Biochemist: This site on ribosomal protein eL38 from Chrysomeloidea poses a mixed chemical problem: a long, largely hydrophobic loop lies beside strands rich in lysine and arginine. How does an 86-residue minibinder cover both?

The target sequence is MRAIHLIRNSRRTQISVFLIPVKMPRELTEIKEFLLTARRKDAKSVKIKKNSENTKFKVRCSRFLYTLVITDKEKAEKLKQSLPPGLQVKEVK

The starting binder is SDEDERKARLLRRMNRNLNKGIEDFYDKYDDEFPSYKDFSRFVALFQKIMVYIANEEFDKAKEMFKLALKIAPRRVAEEMLKIILA

The two are predicted to dock like this:
Amino acid sequence: MRAIHLIRNSRRTQISVFLIPVKMPRELTEIKEFLLTARRKDAKSVKIKKNSENTKFKVRCSRFLYTLVITDKEKAEKLKQSLPPGLQVKEVK
Amino acid sequence: SDEDERKARLLRRMNRNLNKGIEDFYDKYDDEFPSYKDFSRFVALFQKIMVYIANEEFDKAKEMFKLALKIAPRRVAEEMLKIILA
Repeated sequence: MRAIHLIRNSRRTQISVFLIPVKMPRELTEIKEFLLTARRKDAKSVKIKKNSENTKFKVRCSRFLYTLVITDKEKAEKLKQSLPPGLQVKEVK
Repeated sequence: SDEDERKARLLRRMNRNLNKGIEDFYDKYDDEFPSYKDFSRFVALFQKIMVYIANEEFDKAKEMFKLALKIAPRRVAEEMLKIILA
């Protein structure tokens, strides 16, 4: 919980408001790290998006979405073939 | 007071909206950001915008929105604003 202070009326006193921290999506930087994440028991699915400059792999786990960006097309194809066999994989535009 | 409670409720609602929408937003618009670091900065600016809106400091919220436009196109920044204000 993080305290956020709001100005109370025109009296310049503050009221603390506690907020749940934002669950930021996670970025991974190494193929090995992505494979370990995809092998987790809570990994639900992987999406693969091929862009002109890169290919993005996104694994959905229970708490976070993890994204790996690969620019080398050959390495991207090898990673696709190395994904755990029981994991749902969807290729998107 | 009623006003204080209203401001707190609005801020909590916007924070919940951000938490609910941020993954889908990133999944759809991540290519619009030069890096993850820039996306993180963009989100931090909108966290400030939420506080300023709840406190009715709209000029300050506008200034933060201008900084967000240095990171991503207006159409993308407006989508984030729609998520927060939903």

Structural biologist: Its first helix follows the loop and reaches the strands with acidic side chains, while its second helix adds contacts to the loop. All the structures and binding outcomes here are computational estimates, and none has been measured.

Biochemist: What happens with K7I/N19L?

Structural biologist: Predicted affinity decreases sharply. Binder Lys7 has no steady contact, but Asn19 hydrogen-bonds to the backbone of target Lys23, which leucine's side chain cannot do. That loss is a plausible cause, though the mutant cannot be placed reliably. The starting design remains the parent.

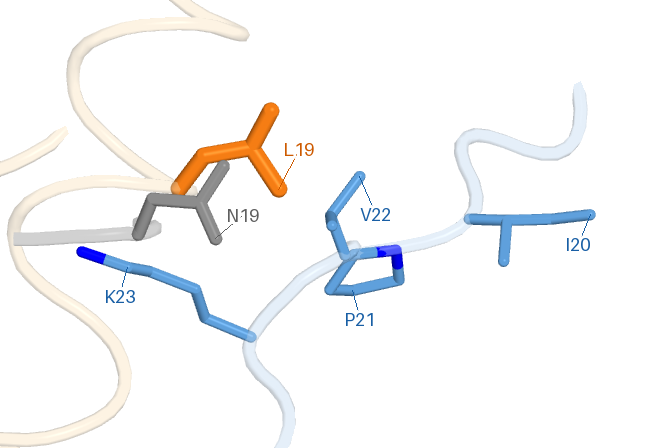
N19L near target Ile20 to Lys23, with the old side chain gray, the new one orange and target residues blue. Each close-up shows one of several predicted models, with close polar atoms joined by dashes; the discussion ignores those that don't recur across predictions.

Biochemist: And E23D/N55Y?

Structural biologist: Predicted affinity increases. The shorter Asp23 keeps the salt bridge to target Arg60 and the hydrogen bond to the Leu65 backbone, and now also rests against Leu65. On helix 2, Tyr55 reaches target Leu6, where asparagine had no lasting partner. Either added contact could help, despite binder Lys7 now lying near the like-charged target Arg8. This mutant becomes the parent.

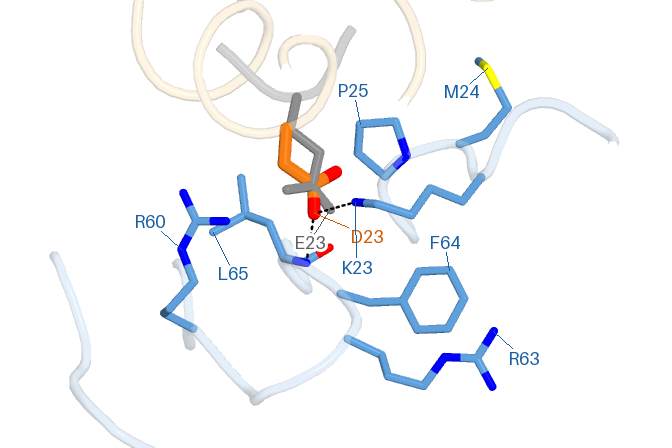
E23D with target Pro25, Arg60 and Leu65.

Biochemist: What does L18M/D31N do to that parent?

Structural biologist: It causes a large decrease in predicted affinity. Met18 touches target Val22 just as leucine did. Asn31 hydrogen-bonds to target Asn51 and Lys56, but lacks aspartate's salt bridges to Lys49 and Lys56. I suspect the missing charge, although binder Asp30 picks up Lys49, and binder Ala8 and Leu11 also lose target Val17.

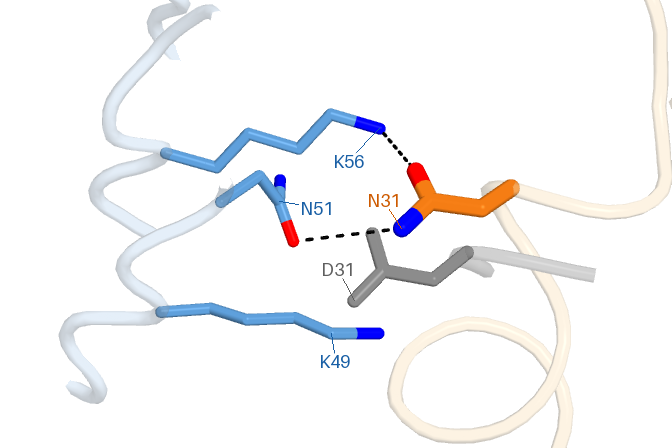
D31N with target Lys49, Asn51 and Lys56.

Biochemist: How about R12E/I22Q?

Structural biologist: Predicted affinity decreases steeply, and no trustworthy complex emerges. Binder Arg12 only grazes target Phe18 and Leu19, whereas Ile22 sits against target Pro25. A polar amide may suit that ring poorly, but the charge reversal could also contribute.

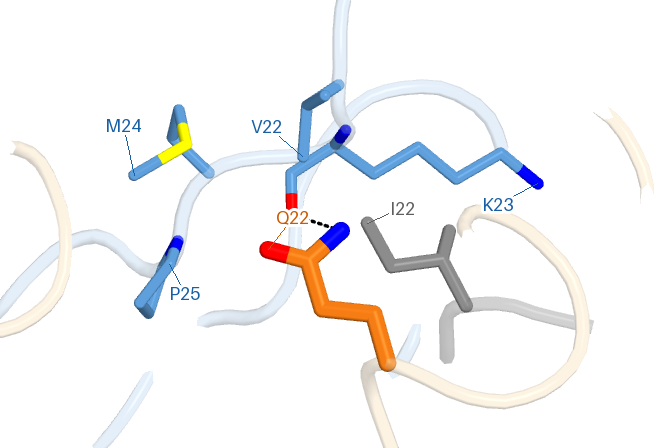
I22Q beside target Val22 to Pro25.

Biochemist: N19Q/D30E lengthens two side chains and keeps their functional groups. What follows?

Structural biologist: A large decrease in predicted affinity. In the parent, Asn19 touches target Val22 while bonding to the Lys23 backbone, and Asp30 pairs with target Lys56 and Lys58. An extra methylene could misplace either group, but the mutant's placement is too uncertain to tell.

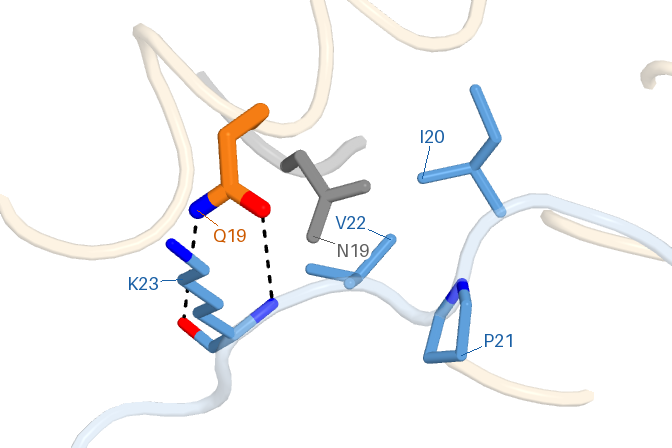
N19Q beside target Ile20 to Lys23.

Biochemist: And N19D/D31Y?

Structural biologist: Predicted affinity decreases greatly. Asp19 retains the backbone bond to target Lys23 and adds a salt bridge to it. Tyr31 lies against target Lys49, Lys58 and Val92, but forfeits aspartate's salt bridges and its bond to Asn51. Those losses look the likelier cause, without clearing Asp19.

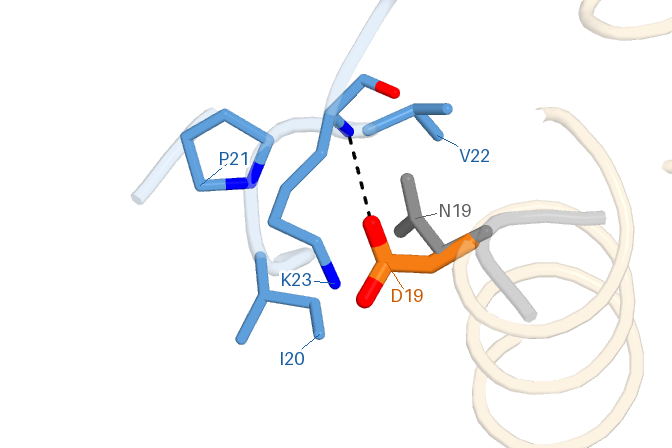
N19D with target Ile20 to Lys23.

Biochemist: What about L11E/Q47Y?

Structural biologist: Here predicted affinity decreases heavily, and the binder shifts. Leu11 covers target Val17 and Leu19, while Glu11 meets Phe18 instead. Tyr47 keeps glutamine's contact with target Val22 and adds Ala3, but binder Ala8 and Asn15 lose their hold on Val17 and Leu19. A carboxylate probably fits that greasy stretch badly, though tyrosine may share the blame.

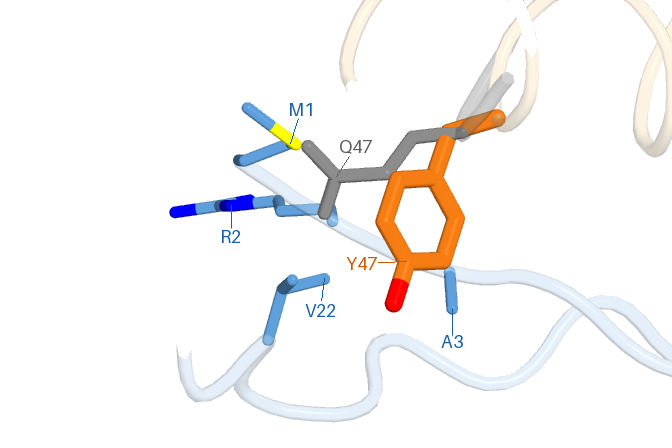
Q47Y with target Met1 to Ala3 and Val22, the old binder laid onto the new pose.

Biochemist: How does D4R/Y55F fare?

Structural biologist: Predicted affinity is essentially unchanged. Arg4 settles against target Ile15, which aspartate only brushed. Phe55 keeps the contact with target Leu6 and extends to Ile15 and Val17, while binder Asp27 loses its contact with Leu65. The tyrosine hydroxyl seems dispensable, unless the mutations offset each other. The parent stays, with Tyr55.

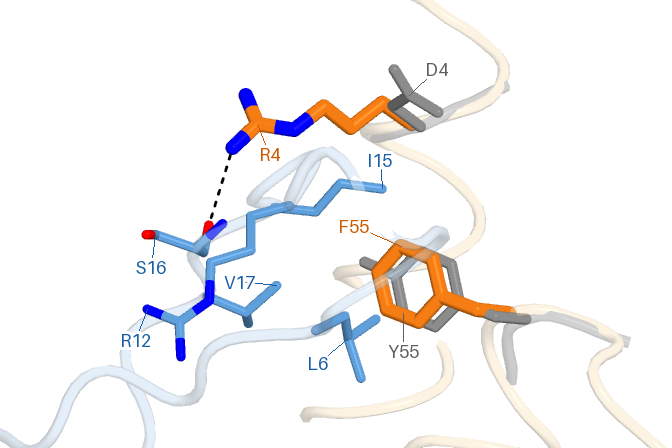
D4R/Y55F with target Leu6, Ile15 and Val17.

Biochemist: And N19D/D30L?

Structural biologist: Predicted affinity decreases drastically, with no dependable binding arrangement. Leucine cannot replace Asp30's salt bridges to target Lys56 and Lys58. Asp19 still allowed a defined complex when paired with Tyr31, which points toward Leu30 without isolating it.

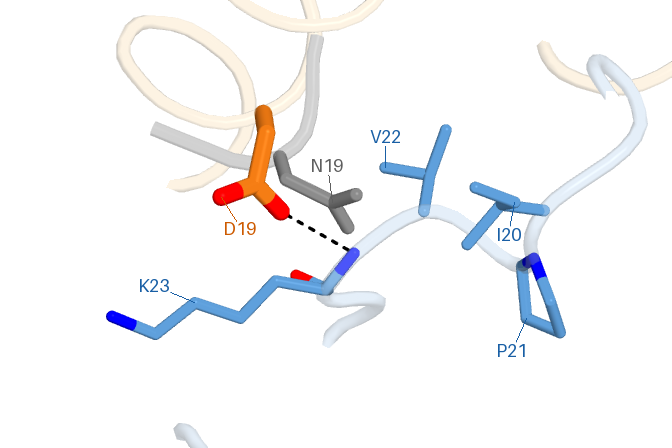
N19D near target Ile20 to Lys23.

Biochemist: What comes of D31R/E57L?

Structural biologist: A steep decrease in predicted affinity. Arg31 turns to target Glu53, abandoning Lys49, Asn51 and Lys56. In a binder loop, Glu57 forms a salt bridge with target Arg8, whereas Leu57 finds no regular partner. Both mutations remove negative charge facing a basic target, which probably outweighs the new ion pair.

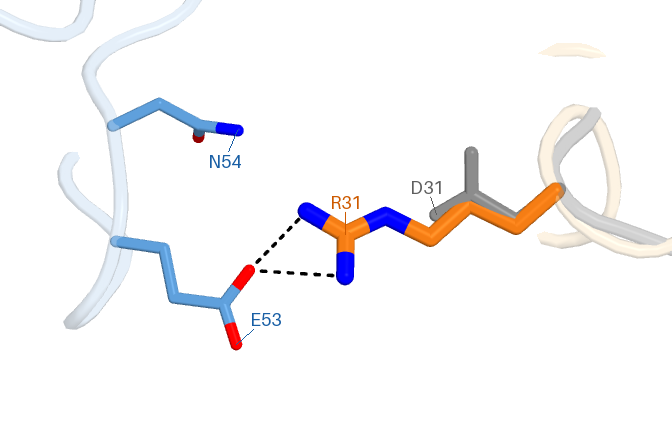
D31R with target Glu53 and Asn54, the old binder laid onto the new pose.

Biochemist: And with aromatics, N19Y/D30W?

Structural biologist: Predicted affinity decreases severely. The model cannot settle on a complex, so I can only infer that the rings are poor substitutes for Asn19's compact bond to the target backbone and Asp30's charge beside target Lys56 and Lys58.

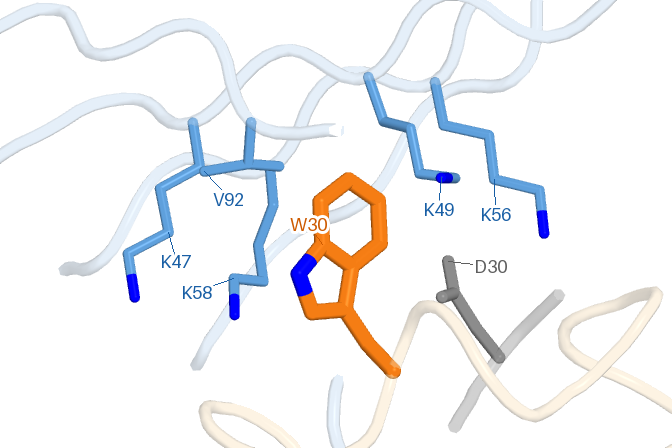
D30W among target Lys47, Lys49, Lys56, Lys58 and Val92.

Biochemist: What does R12L/I22K give?

Structural biologist: A large decrease in predicted affinity, with the binder's position unresolved. Leu12 replaces an arginine at the fringe of the interface, while Lys22 puts a charge where isoleucine meets target Pro25. The latter seems more disruptive, but both mutants that alter this pair confound the two positions.

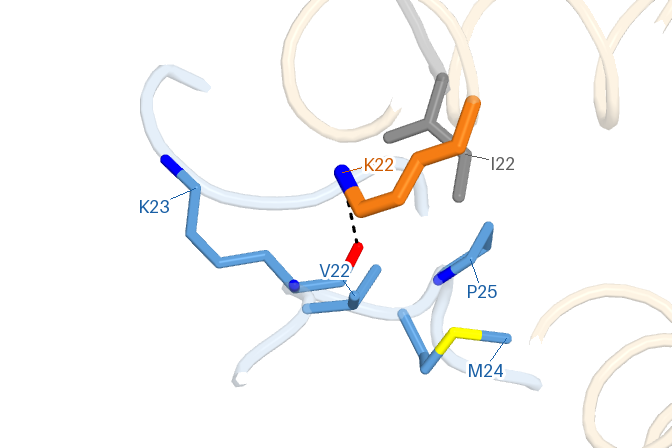
I22K beside target Val22 to Pro25.

Biochemist: How about L18E/I22F?

Structural biologist: Predicted affinity decreases strongly, and the binder moves. Glu18 gives up leucine's contact with target Val22 and only skims Met1 and Lys23. Phe22 lies against Val22 instead of Pro25, and binder Ala8 and Leu11 leave target Val17. Charge at one position or bulk at the other may upset the fit along the loop.

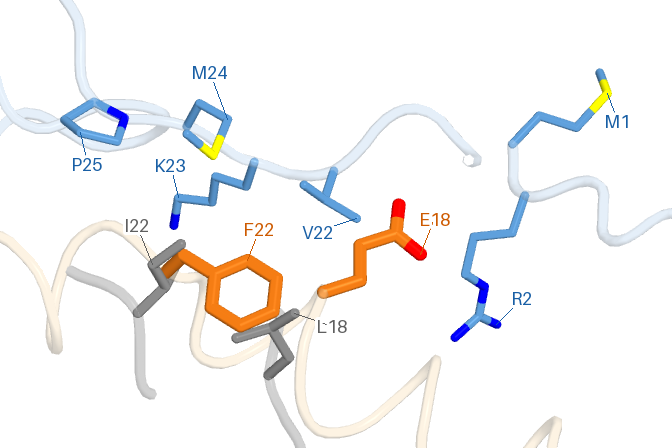
L18E/I22F with target Met1, Val22, Lys23 and Pro25.

Biochemist: And D24S/D27L?

Structural biologist: Predicted affinity increases. Ser24 loses aspartate's salt bridge to target Arg60 and makes no steady contact. Leu27 gives up salt bridges to target Lys47, Lys58 and Arg60, but nestles against Lys58 and Leu65. Binder Ile22 also gains target Val22, as Gln47 lets go of it. Burying leucine against a lysine's hydrocarbon stem and another leucine may be worth more than exposed ion pairs, though neither mutation is tested alone. Both carry forward into the new parent.

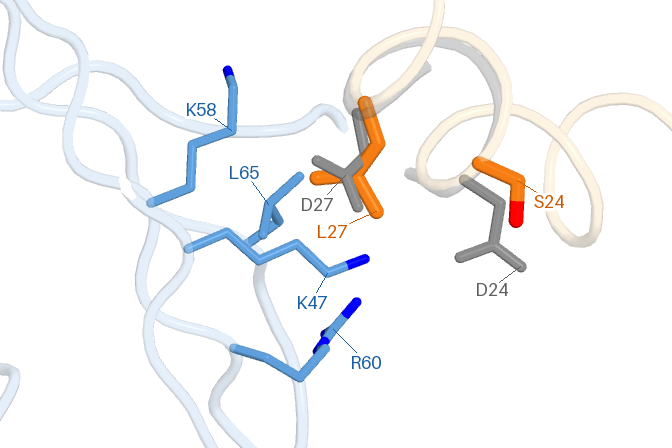
D24S/D27L with target Lys47, Lys58, Arg60 and Leu65.

Biochemist: What does Y36F/K48I do on that background?

Structural biologist: Predicted affinity decreases, and the binder shifts. Phe36 still contacts target Pro25 and Glu27, but lacks the hydroxyl that bonds to the Pro25 backbone. Ile48 reaches target Ala3 and Leu6, where lysine had no stable contact. The lost bond may be responsible, or the new contacts may pull the binder out of position.

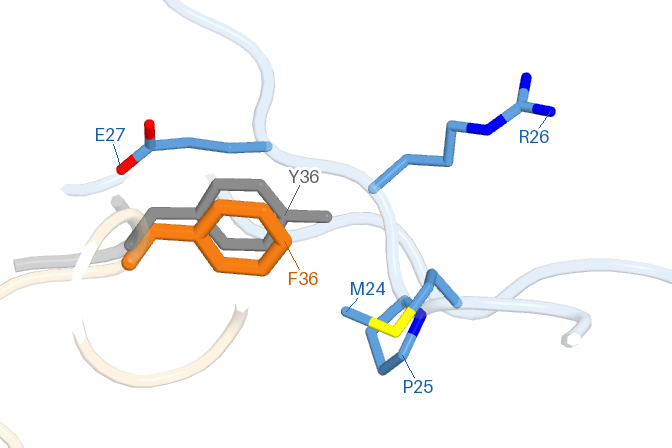
Y36F with target Met24 to Glu27.

Biochemist: And K7L/Y26L?

Structural biologist: There is a large decrease in predicted affinity, and no credible docked structure. Removing binder Lys7 should relieve repulsion from target Arg8, but Leu26 takes away the aromatic ring that lies against target Pro25. That ring may be important, although both mutants lacking Lys7 do badly, so the lysine could matter too.

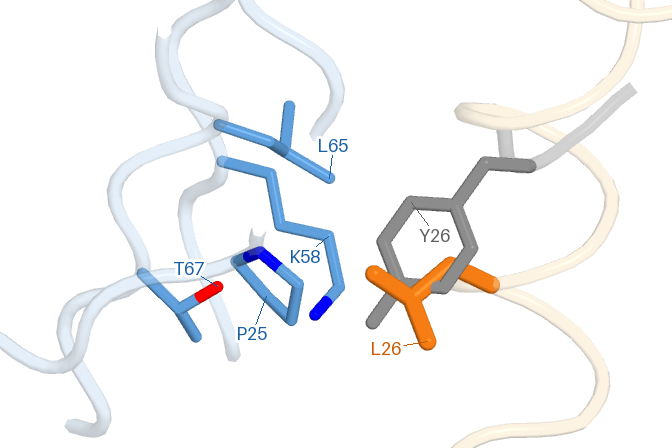
Y26L with target Pro25, Lys58, Leu65 and Thr67.

Biochemist: L18Y/I22M leaves both positions largely hydrophobic. What is the result?

Structural biologist: Predicted affinity decreases sharply. In the parent, Leu18 and Ile22 share target Val22, and Ile22 also meets Pro25. The mutant has no reliable orientation, which suggests that shape matters here as well as hydrophobicity.

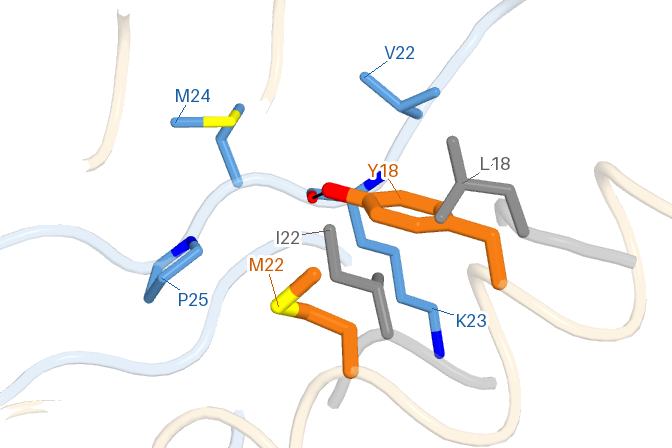
L18Y/I22M beside target Val22 to Pro25.

Biochemist: What about R12K/Q47Y?

Structural biologist: It brings a large decrease in predicted affinity. Lys12 rests on target Val17, which arginine only grazed. Tyr47 turns a marginal position into a broad contact with target Met1, Ile4, Leu19 and Val22, and bonds to the Ile20 backbone. Meanwhile, binder Asn19 trades its bond to target Pro21 for one to Ile20, and binder Ile22 loses Pro25. Tyrosine may disturb the loop's fit, but the contacts don't clearly explain so large a loss.

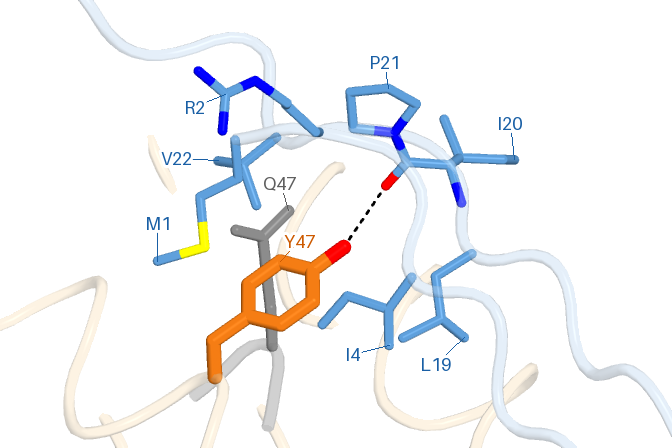
Q47Y with target Met1, Ile4, Leu19, Ile20 and Val22.

Biochemist: And N19S/Q47N?

Structural biologist: Predicted affinity decreases greatly, leaving the complex undefined. Gln47 only skims target Arg2 and Val22, whereas this parent's Asn19 bonds to the backbones of target Pro21 and Lys23. Serine is probably too short to reproduce that arrangement.

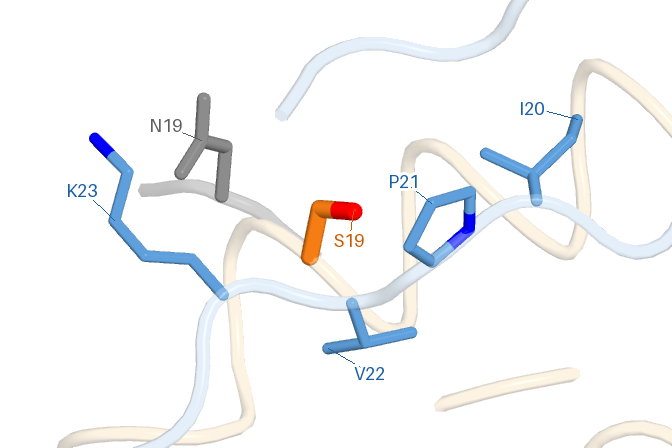
N19S beside target Ile20 to Lys23.

Biochemist: Which design comes out best overall?

Structural biologist: The one carrying E23D/D24S/D27L/N55Y. Its interface is modelled with confidence, and its predicted affinity is far higher than that of the starting binder.

Its sequence is SDEDERKARLLRRMNRNLNKGIDSFYLKYDDEFPSYKDFSRFVALFQKIMVYIAYEEFDKAKEMFKLALKIAPRRVAEEMLKIILA

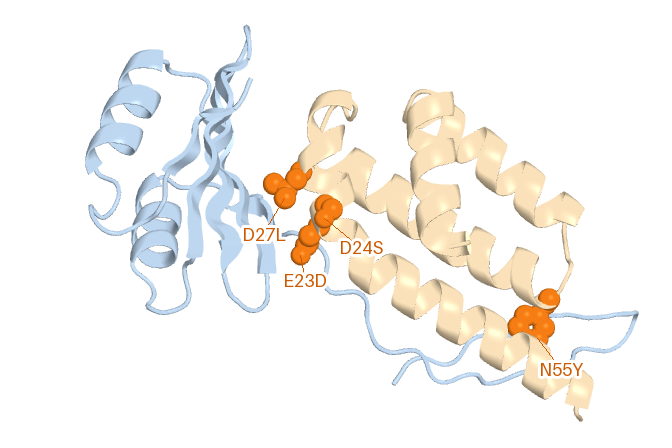
The final complex, with the target pale blue, the binder pale orange and side chains that differ from the start shown as orange spheres.

Biochemist: So what does this target want from a binder?

Structural biologist: Along the loop, the predictions favor closely fitted hydrophobic side chains: binder Leu11 against target Val17 and Leu19, Leu18 and Ile22 around Val22, and Ile22, Tyr26 and Tyr36 around Pro25. Binder Phe39 and Val43 cover target Met24, though neither is varied. Binder Asn15, Asn19 and the Tyr36 hydroxyl supply hydrogen bonds to the loop's backbone, and Tyr55 or Phe55 can cover target Leu6.

On the strands, they favor short acids at particular places: binder Asp23 for target Arg60, Asp30 for Lys56 and Lys58, and Asp31 for Lys49 and Lys56. Between them, binder Leu27 fits against target Lys58 and Leu65, with neutral Ser24 nearby, so a basic surface doesn't need an acid at every position.

Because the mutations come in pairs, individual assignments remain inferences. Still, the predictions argue against charge at binder positions 11, 18 and 22, reshaping Leu18 or Ile22, replacing Asn19, removing the acids at 30 and 31, and putting tyrosine at 47. Added contacts do not make up for disturbing the fit along the loop.